# Fitting a helical minibinder to a GIY-YIG domain

A protein surface rich in arginine, lysine and glutamate is an awkward partner. Its charged groups are already well solvated, so a binder must repay the cost of displacing water with well-placed salt bridges, hydrogen bonds and nonpolar contacts. The site here, on a GIY-YIG domain-containing protein from candidate division Zixibacteria bacterium RBG-1, mixes such charges with glycine-rich loops.

Target sequence: MNNWTKWIPFPKPEEIRQIEAPKDFGVYQLRNTRTNEYVLFGIGGNLNERMKSLMPKPYGIGTRNNTEKREYVLANHKDIKYRITSTQNREEAKRIEENLKAQNNHIFNT

Starting minibinder: SLEEIAAVKAEMKAVEKERRAFNRKASATDKMIEELKASGIGPKKVAKLEDAHEVHKAETSEKFDDQLEVLYKRLKKLEKEEAALQ

Co-folded model of the target and the binder:
């Protein structure tokens, strides 16, 4: 059984580097509470580092080619909540990610 | 083959071990940087150090994630091929 956190407010852009997330394997999911839409999901072996890339520079860090996602998050951050679940390894995280993708109900469903 | 599957799993475990070791070192550096910021000494130099460290963490984290994704895809292909022989 997946052990998701509560839905947590997404940090302001200038606070993204202090985002609360595990520094180990896990899955994250974002929801827009104003529109009641699931936004995006992802995995990483350091979830904390992975989630810092969800904001564009100068706020966030990373080289991933996800400009549309970052622009959405910047524009909508006040309405976004996120949740996470820690996993023991990448295989667990990947299975959860695949289940989320199969729901086909996220704005960015990749 | 079952041997190839085992080899890929072993390689993934080695990369995961490397990632966890890096994460531990990075966390120690995070703590050191927080202590430097609290000291108030050389704030511009500390900010540059923090920025370089954050970039290094991001690049290294992406490298590990990319390595594991390649191995994961290879593992799934091998597992599918093995299941078809059953």
């Amino acid at each position: 059984m997946n052990n998701w956190t509560k839905w947590i407010p997404f940090p302001k852009p200038e606070e993204i580097r202090q985002i609360e997330a595990p520094k180990d394997f896990g899955v994250y999911q974002l929801r827009n509470t104003r529109t009641n839409e699931y936004v995006l999901f992802g995995i990483g072996g350091n979830l904390n580092e992975r989630m810092k890339s969800l904001m564009p520079k100068p706020y966030g860090i990373g080289t991933r080619n996800n400009t549309e996602k970052r622009e959405y998050v910047l524009a909508n951050h006040k309405d976004i909540k996120y949740r996470i679940t820690s996993t023991q390894n990448r295989e667990e995280a990947k299975r959860i990610e695949e289940n989320l993708k199969a729901q086909n109900n996220h704005i960015f469903n990749t | 083959s079952l041997e190839e599957i085992a080899a890929v799993k072993a390689e993934m475990k080695a990369v995961e071990k490397e990632r966890r070791a890096f994460n531990r070192k990075a966390s120690a550096t995070d703590k050191m940087i927080e202590e430097l910021k609290a000291s108030g000494i050389g704030p511009k130099k500390v900010a540059k150090l923090e920025d370089a460290h954050e970039v290094h963490k991001a690049e290294t984290s992406e490298k590990f994630d990319d390595q594991l994704e390649v191995l994961y895809k290879r593992l799934k292909k091998l597992e599918k091929e093995e299941a078809a022989l059953q």

The binder has 86 residues and meets the target with two helices. All structures and binding effects described here are computed, not measured. Each trial makes one or more substitutions in the reference, the best design so far, and is judged against it.

## Trial 1: S61L

Binder S61, in helix 2, only grazes target N46 and E49. Leucine here is predicted to be harmful, and the variant has no reliable docked structure. A larger, nonpolar side chain may fit poorly between these polar neighbours.

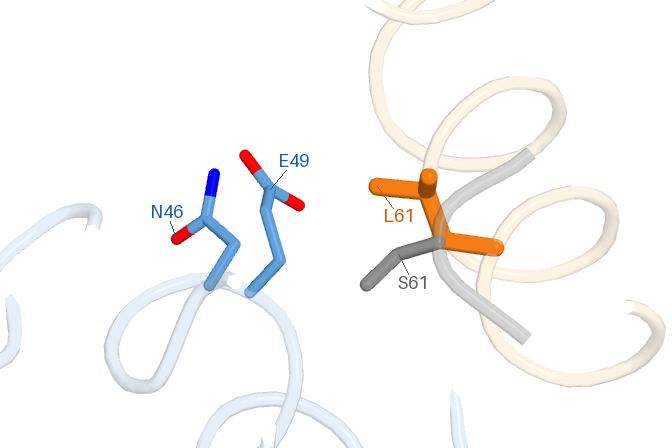
S61L near target N46 and E49, with the old side chain gray, the new one orange and target residues blue. In every panel, a dashed line is a polar contact in that particular model; the text goes by what most predictions agree on, which may be fewer bonds.

## Trial 2: D65R

In helix 2, binder D65 accepts a hydrogen bond from the backbone of target G45. The predicted effect of arginine is strongly negative, leaving the binding mode uncertain. Its side chain cannot accept that bond, and it probably brings positive charge too near the target's arginines.

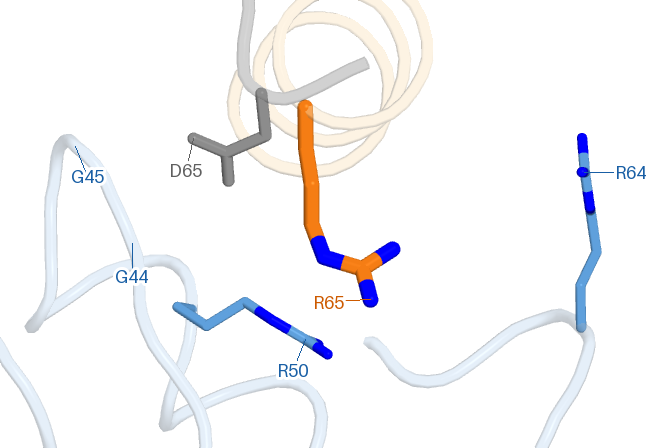
D65R with target G44, G45, R50 and R64.

## Trial 3: D65K

Lysine now replaces the same aspartate and its link to target G45. This is predicted to be very harmful, again without a dependable model of the complex. Both cations fare badly, which suggests that the position needs an acceptor, a negative charge or both.

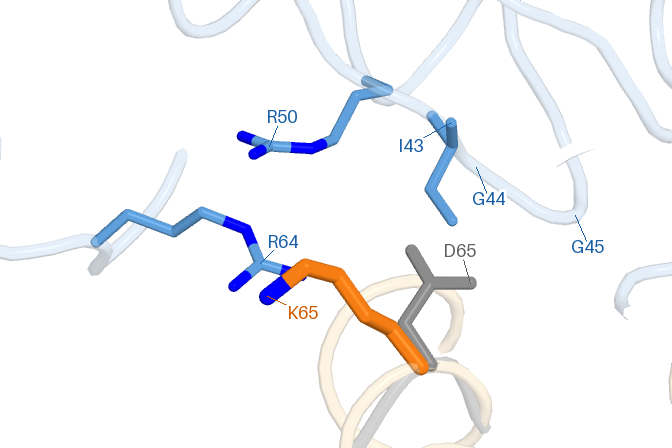
D65K laid onto the reference pose, with target G44, G45, R50 and R64.

## Trial 4: E54M

Binder E54, in helix 2, forms a salt bridge with target K52 but also lies near the like charge of target E49. Methionine has a large negative predicted effect, and its contacts cannot be placed with confidence. The bridge apparently outweighs any repulsion.

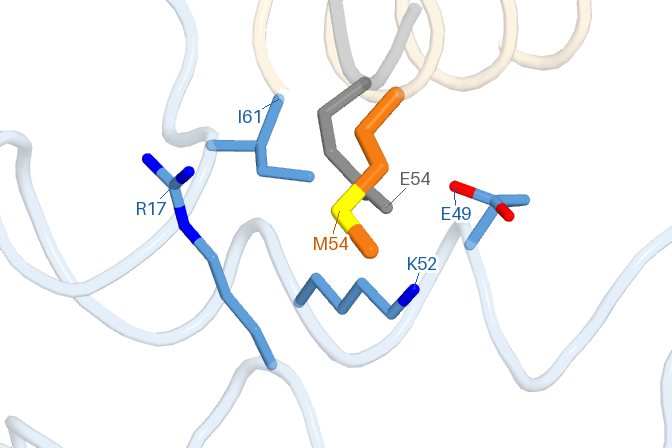
E54M with target R17, E49, K52 and I61.

## Trial 5: E69W

Further along helix 2, binder E69 pairs with both R90 and K94 of the target. Tryptophan is predicted to be very harmful, and no trustworthy pose emerges. The likely cause is a bulky neutral ring standing where two cations had a counterion.

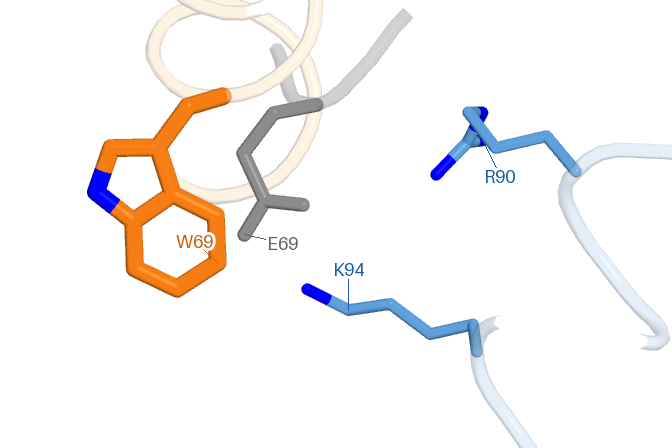
E69W with target R90 and K94.

## Trial 6: E54Y, K57A and D65F

Binder E54 bridges to target K52, and D65 bonds to the target's G45 backbone. Between them, binder K57 pairs with target E49 while sitting close to target K52. Together the substitutions have a strongly negative predicted effect, with no well-defined complex. All remove charged partners, so none can be singled out.

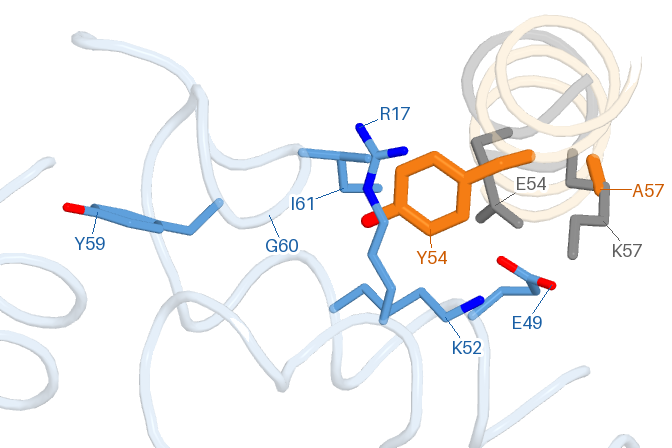
E54Y and K57A with target R17, E49, K52 and I61.

## Trial 7: S27D

Binder S27, in helix 1, has no lasting contact with the target. Aspartate is predicted to be very helpful, and this variant becomes the reference.

D27 rests against target K23 and forms a salt bridge with it, probably supplying charge complementarity at little cost, since no contact is given up. Elsewhere, binder R19 gains a hydrogen bond to the target's G45 backbone and contact with N46, while the backbone of binder E62 bonds to target R64.

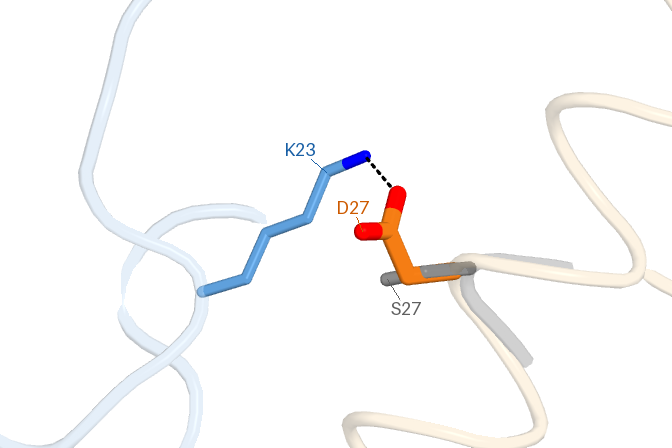
S27D with target K23.

## Trial 8: E54D, E62F and L68K

In helix 2, E54 pairs with target K52, and L68 leans on target F25. Binder E62 lies along the target's G62–R64 loop, hydrogen bonding to T63 and R64. The combination is predicted to be harmful.

D54 switches to target R17, F62 moves to target E49, R50 and S53, and K68 meets target R90. Binder R19 also loses contacts. Giving up the loop bonds is a plausible cost, though the substitutions are not tested separately.

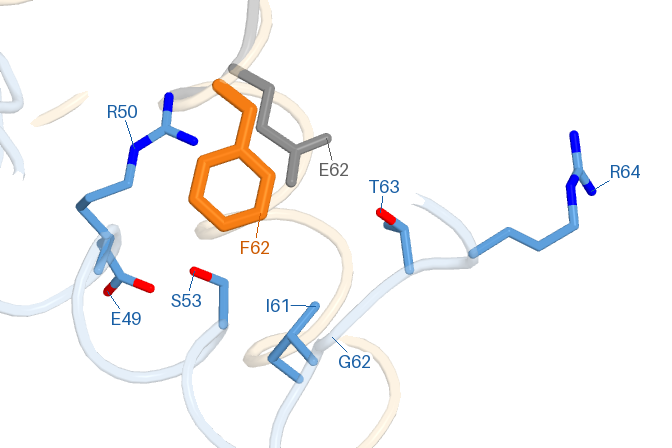
E62F with target E49, R50, S53 and the loop from I61 to R64.

## Trial 9: D66N

Binder D66, in helix 2, makes a salt bridge with target R64. The predicted effect of its neutral counterpart is negative. N66 keeps no stable contact, and although binder D65 picks up R64, binder R19 and N23 lose touch with target N46. Because asparagine has nearly the same shape, charge seems to be what matters.

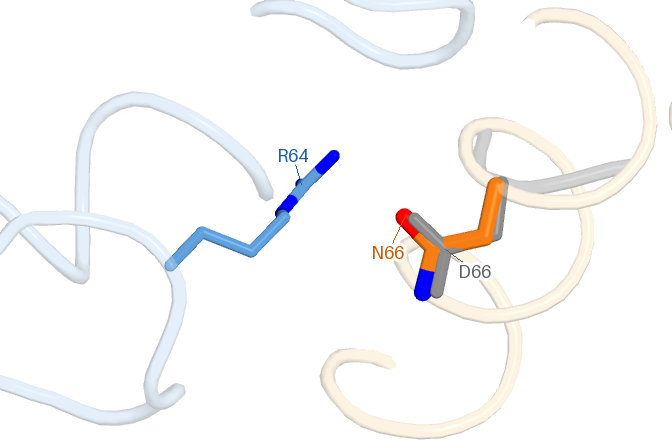
D66N with target R64.

## Trial 10: Y72W

Late in helix 2, binder Y72 lies against target E91 and K94 and hydrogen bonds to E98. Tryptophan is predicted to be harmful. It retains only K94, and binder R19 and N23 again lose target N46. The larger ring, lacking a hydroxyl, apparently offers nothing to replace the lost contacts.

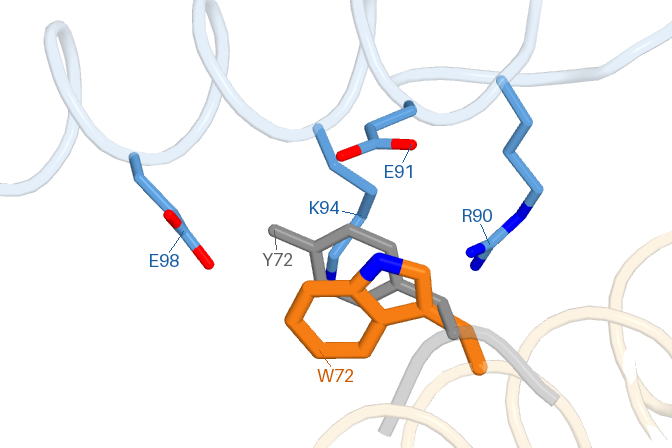
Y72W with target R90, E91, K94 and E98.

## Trial 11: A38K

Binder A38, in helix 1, is out of regular contact with the target. Lysine is predicted to be harmless but brings no gain, so it is not kept. K38 finds no partner either, and its charge presumably stays in solvent.

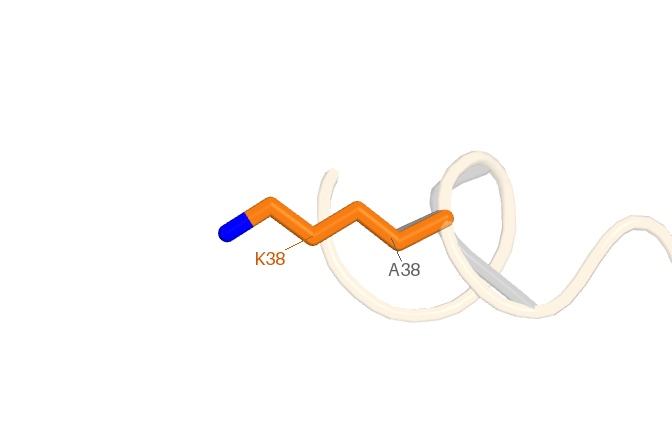
A38K, with no target residue near enough to draw.

## Trial 12: E54H, E62D and L68M

These substitutions revisit binder E54 at target K52, E62 along the target's G62–R64 loop, and L68 against target F25. Their joint predicted effect is strongly negative.

H54 only brushes its neighbours, and M68 touches target R90 instead of F25. D62 keeps a bond to the target's T63 backbone and contact with R64, but loses its other loop interactions. Shortening a glutamate preserves charge but not reach, which may be one of several costs here.

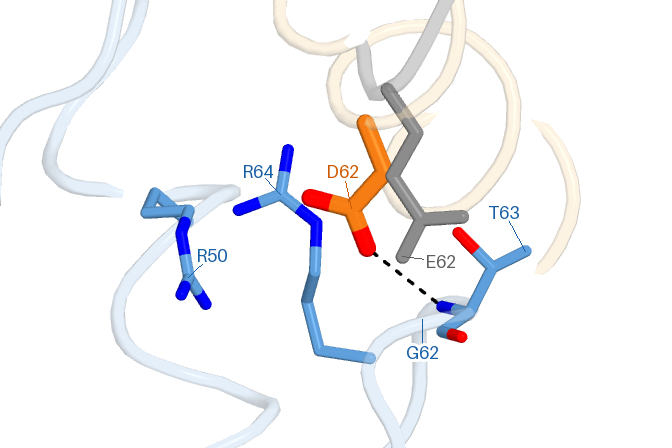
E62D with target R50, G62, T63 and R64.

## Trial 13: G42D, D51E and H56Y

Binder G42, in the connecting loop, and H56, in helix 2, make no consistent target contact. D51, also in helix 2, only just reaches target R17 in the current reference. The set is predicted to be helpful, and all three substitutions are carried forward.

E51 forms a salt bridge with R17, while D42 and Y56 stay off the interface and binder R19 loses its bond to target G45. Glutamate's extra reach is an attractive explanation, but the other substitutions could contribute through overall charge or the binder's own structure.

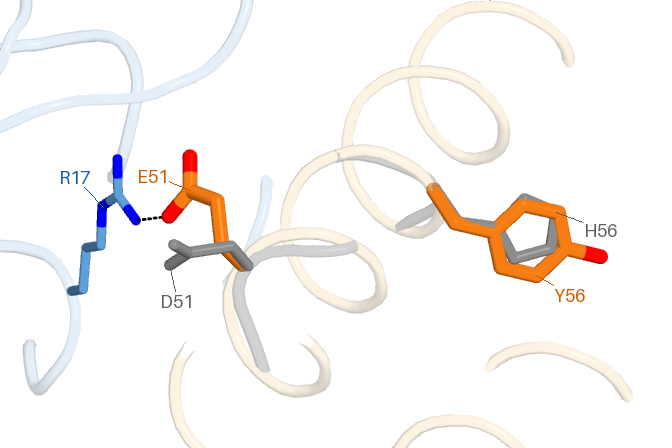
D51E and H56Y, with target R17.

## Trial 14: N23Y

Binder N23, in helix 1, hydrogen bonds to target N46 and to the backbone of target K23 and G45. Tyrosine is predicted to be very harmful. It still touches N46 but makes none of those bonds. A compact amide can donate and accept at close range, which a long aromatic side chain probably cannot reproduce here.

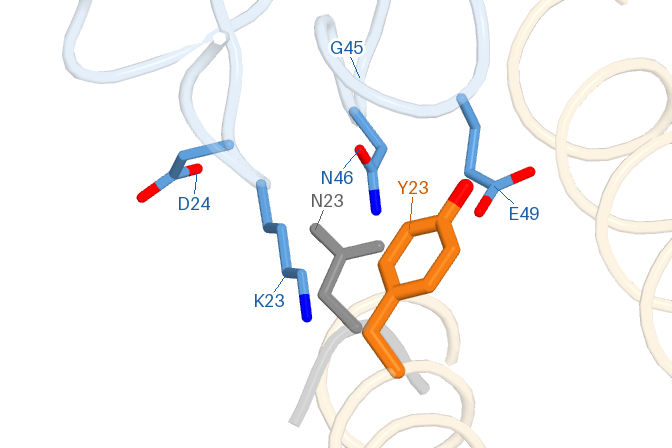
N23Y with target K23, D24, G45, N46 and E49.

## Trial 15: E16D

In helix 1, binder E16 contacts target F25 and N89 and hydrogen bonds to the backbone of target R90. Shortening it has a positive predicted effect, giving a new reference.

D16 scarcely reaches F25 and N89, so its own contacts do not explain the gain. The benefit may be indirect: binder R19 now bridges to target D24 in place of binder R20, and regains its bond to the target's G45 backbone.

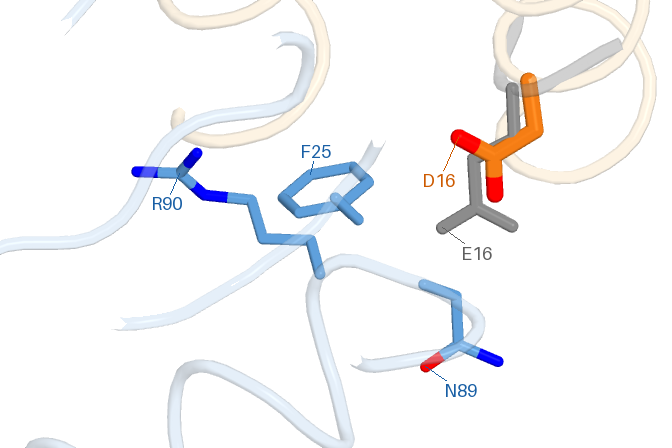
E16D with target F25, N89 and R90.

## Trial 16: L68I

Binder L68 now touches both F25 and R90 of the target. Its isomer is predicted to be very harmful. I68 keeps only R90, and binder E69 loses its bridge to target K94. Branching nearer the backbone may put F25 out of reach; the earlier lysine and methionine variants lost that contact too.

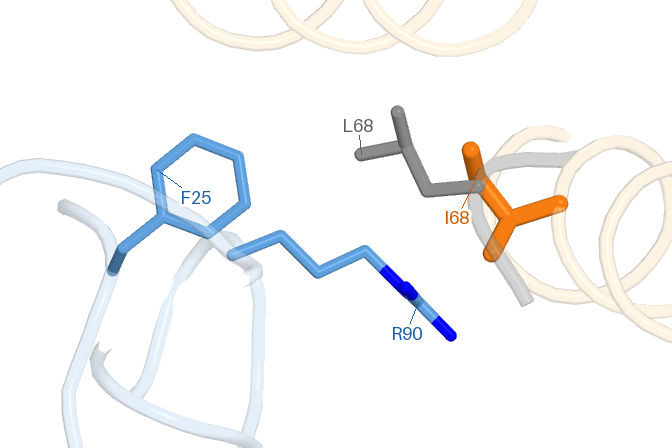
L68I with target F25 and R90.

## Trial 17: K57Y, Y72M and L75H

Along helix 2, K57 pairs with target E49, Y72 contacts target E91, K94 and E98, and L75 skims target E91. The predicted effect is large and negative, and the complex cannot be modelled reliably. Losing a salt bridge and a hydrogen bond together may be responsible, but the shares are unknown.

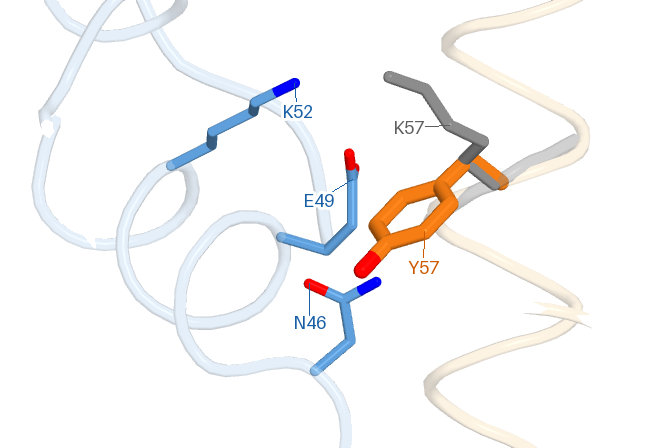
K57Y laid onto the reference pose, with target N46, E49 and K52.

## Trial 18: R19Y, S61T and Y72D

Binder R19 bridges to target D24, touches F25 and bonds to the G45 backbone. Binder S61 lightly meets target N46 and E49, and Y72 spans target E91, K94 and E98. The combination is predicted to be harmless, without improvement, so the reference stands.

Y19 gives up the salt bridge but bonds to the backbone of target G45 and N46. T61 sits more closely against target N46 and E49, and D72 pairs with target R90. New contacts may roughly offset lost ones.

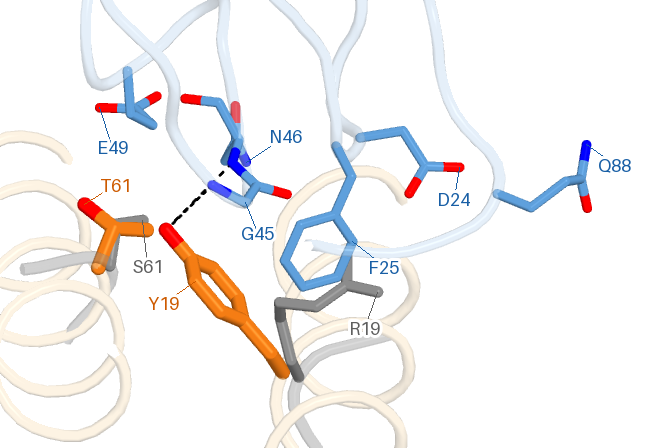
R19Y and S61T with target D24, F25, G45, N46, E49 and Q88.

## What this target wants from a binder

The best design comes from trial 15 and carries E16D, S27D, G42D, D51E and H56Y. It is predicted to bind far better than the starting design, with a confidently modelled interface.

Final minibinder: SLEEIAAVKAEMKAVDKERRAFNRKADATDKMIEELKASGIDPKKVAKLEEAHEVYKAETSEKFDDQLEVLYKRLKKLEKEEAALQ

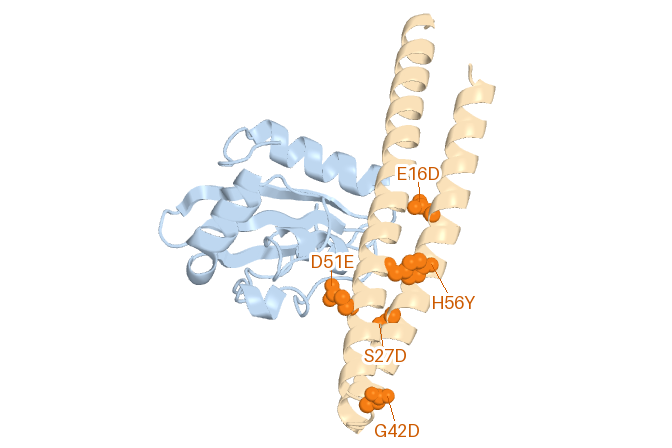
The final complex, with the target pale blue, the binder pale orange and side chains that differ from the start as orange spheres.

The predictions favor acidic binder residues facing the target's cations. D27 and D30 meet target K23, E51 meets R17, E54 meets K52, D66 meets R64, and E69 meets R90 and K94. Binder D65 bridges to target R50 and R90 while bonding to the G45 backbone. Length also counts: aspartate is preferred at position 16, and glutamate at 51 and 62, though those last two were changed only in combinations.

Among neutral residues, the predictions favor a small amide at binder position 23 and leucine at 68, against target F25. Tyrosine is preferred to tryptophan at 72, although positions 19, 61 and 72 tolerate a joint change. The best design also keeps K57 opposite target E49.

The models argue against cations at binder position 65, neutral replacements at 54, 66 or 69, and bulky side chains at 23 or 61. On this site, they reward matched charge and precise hydrogen bonding more than added hydrophobic bulk.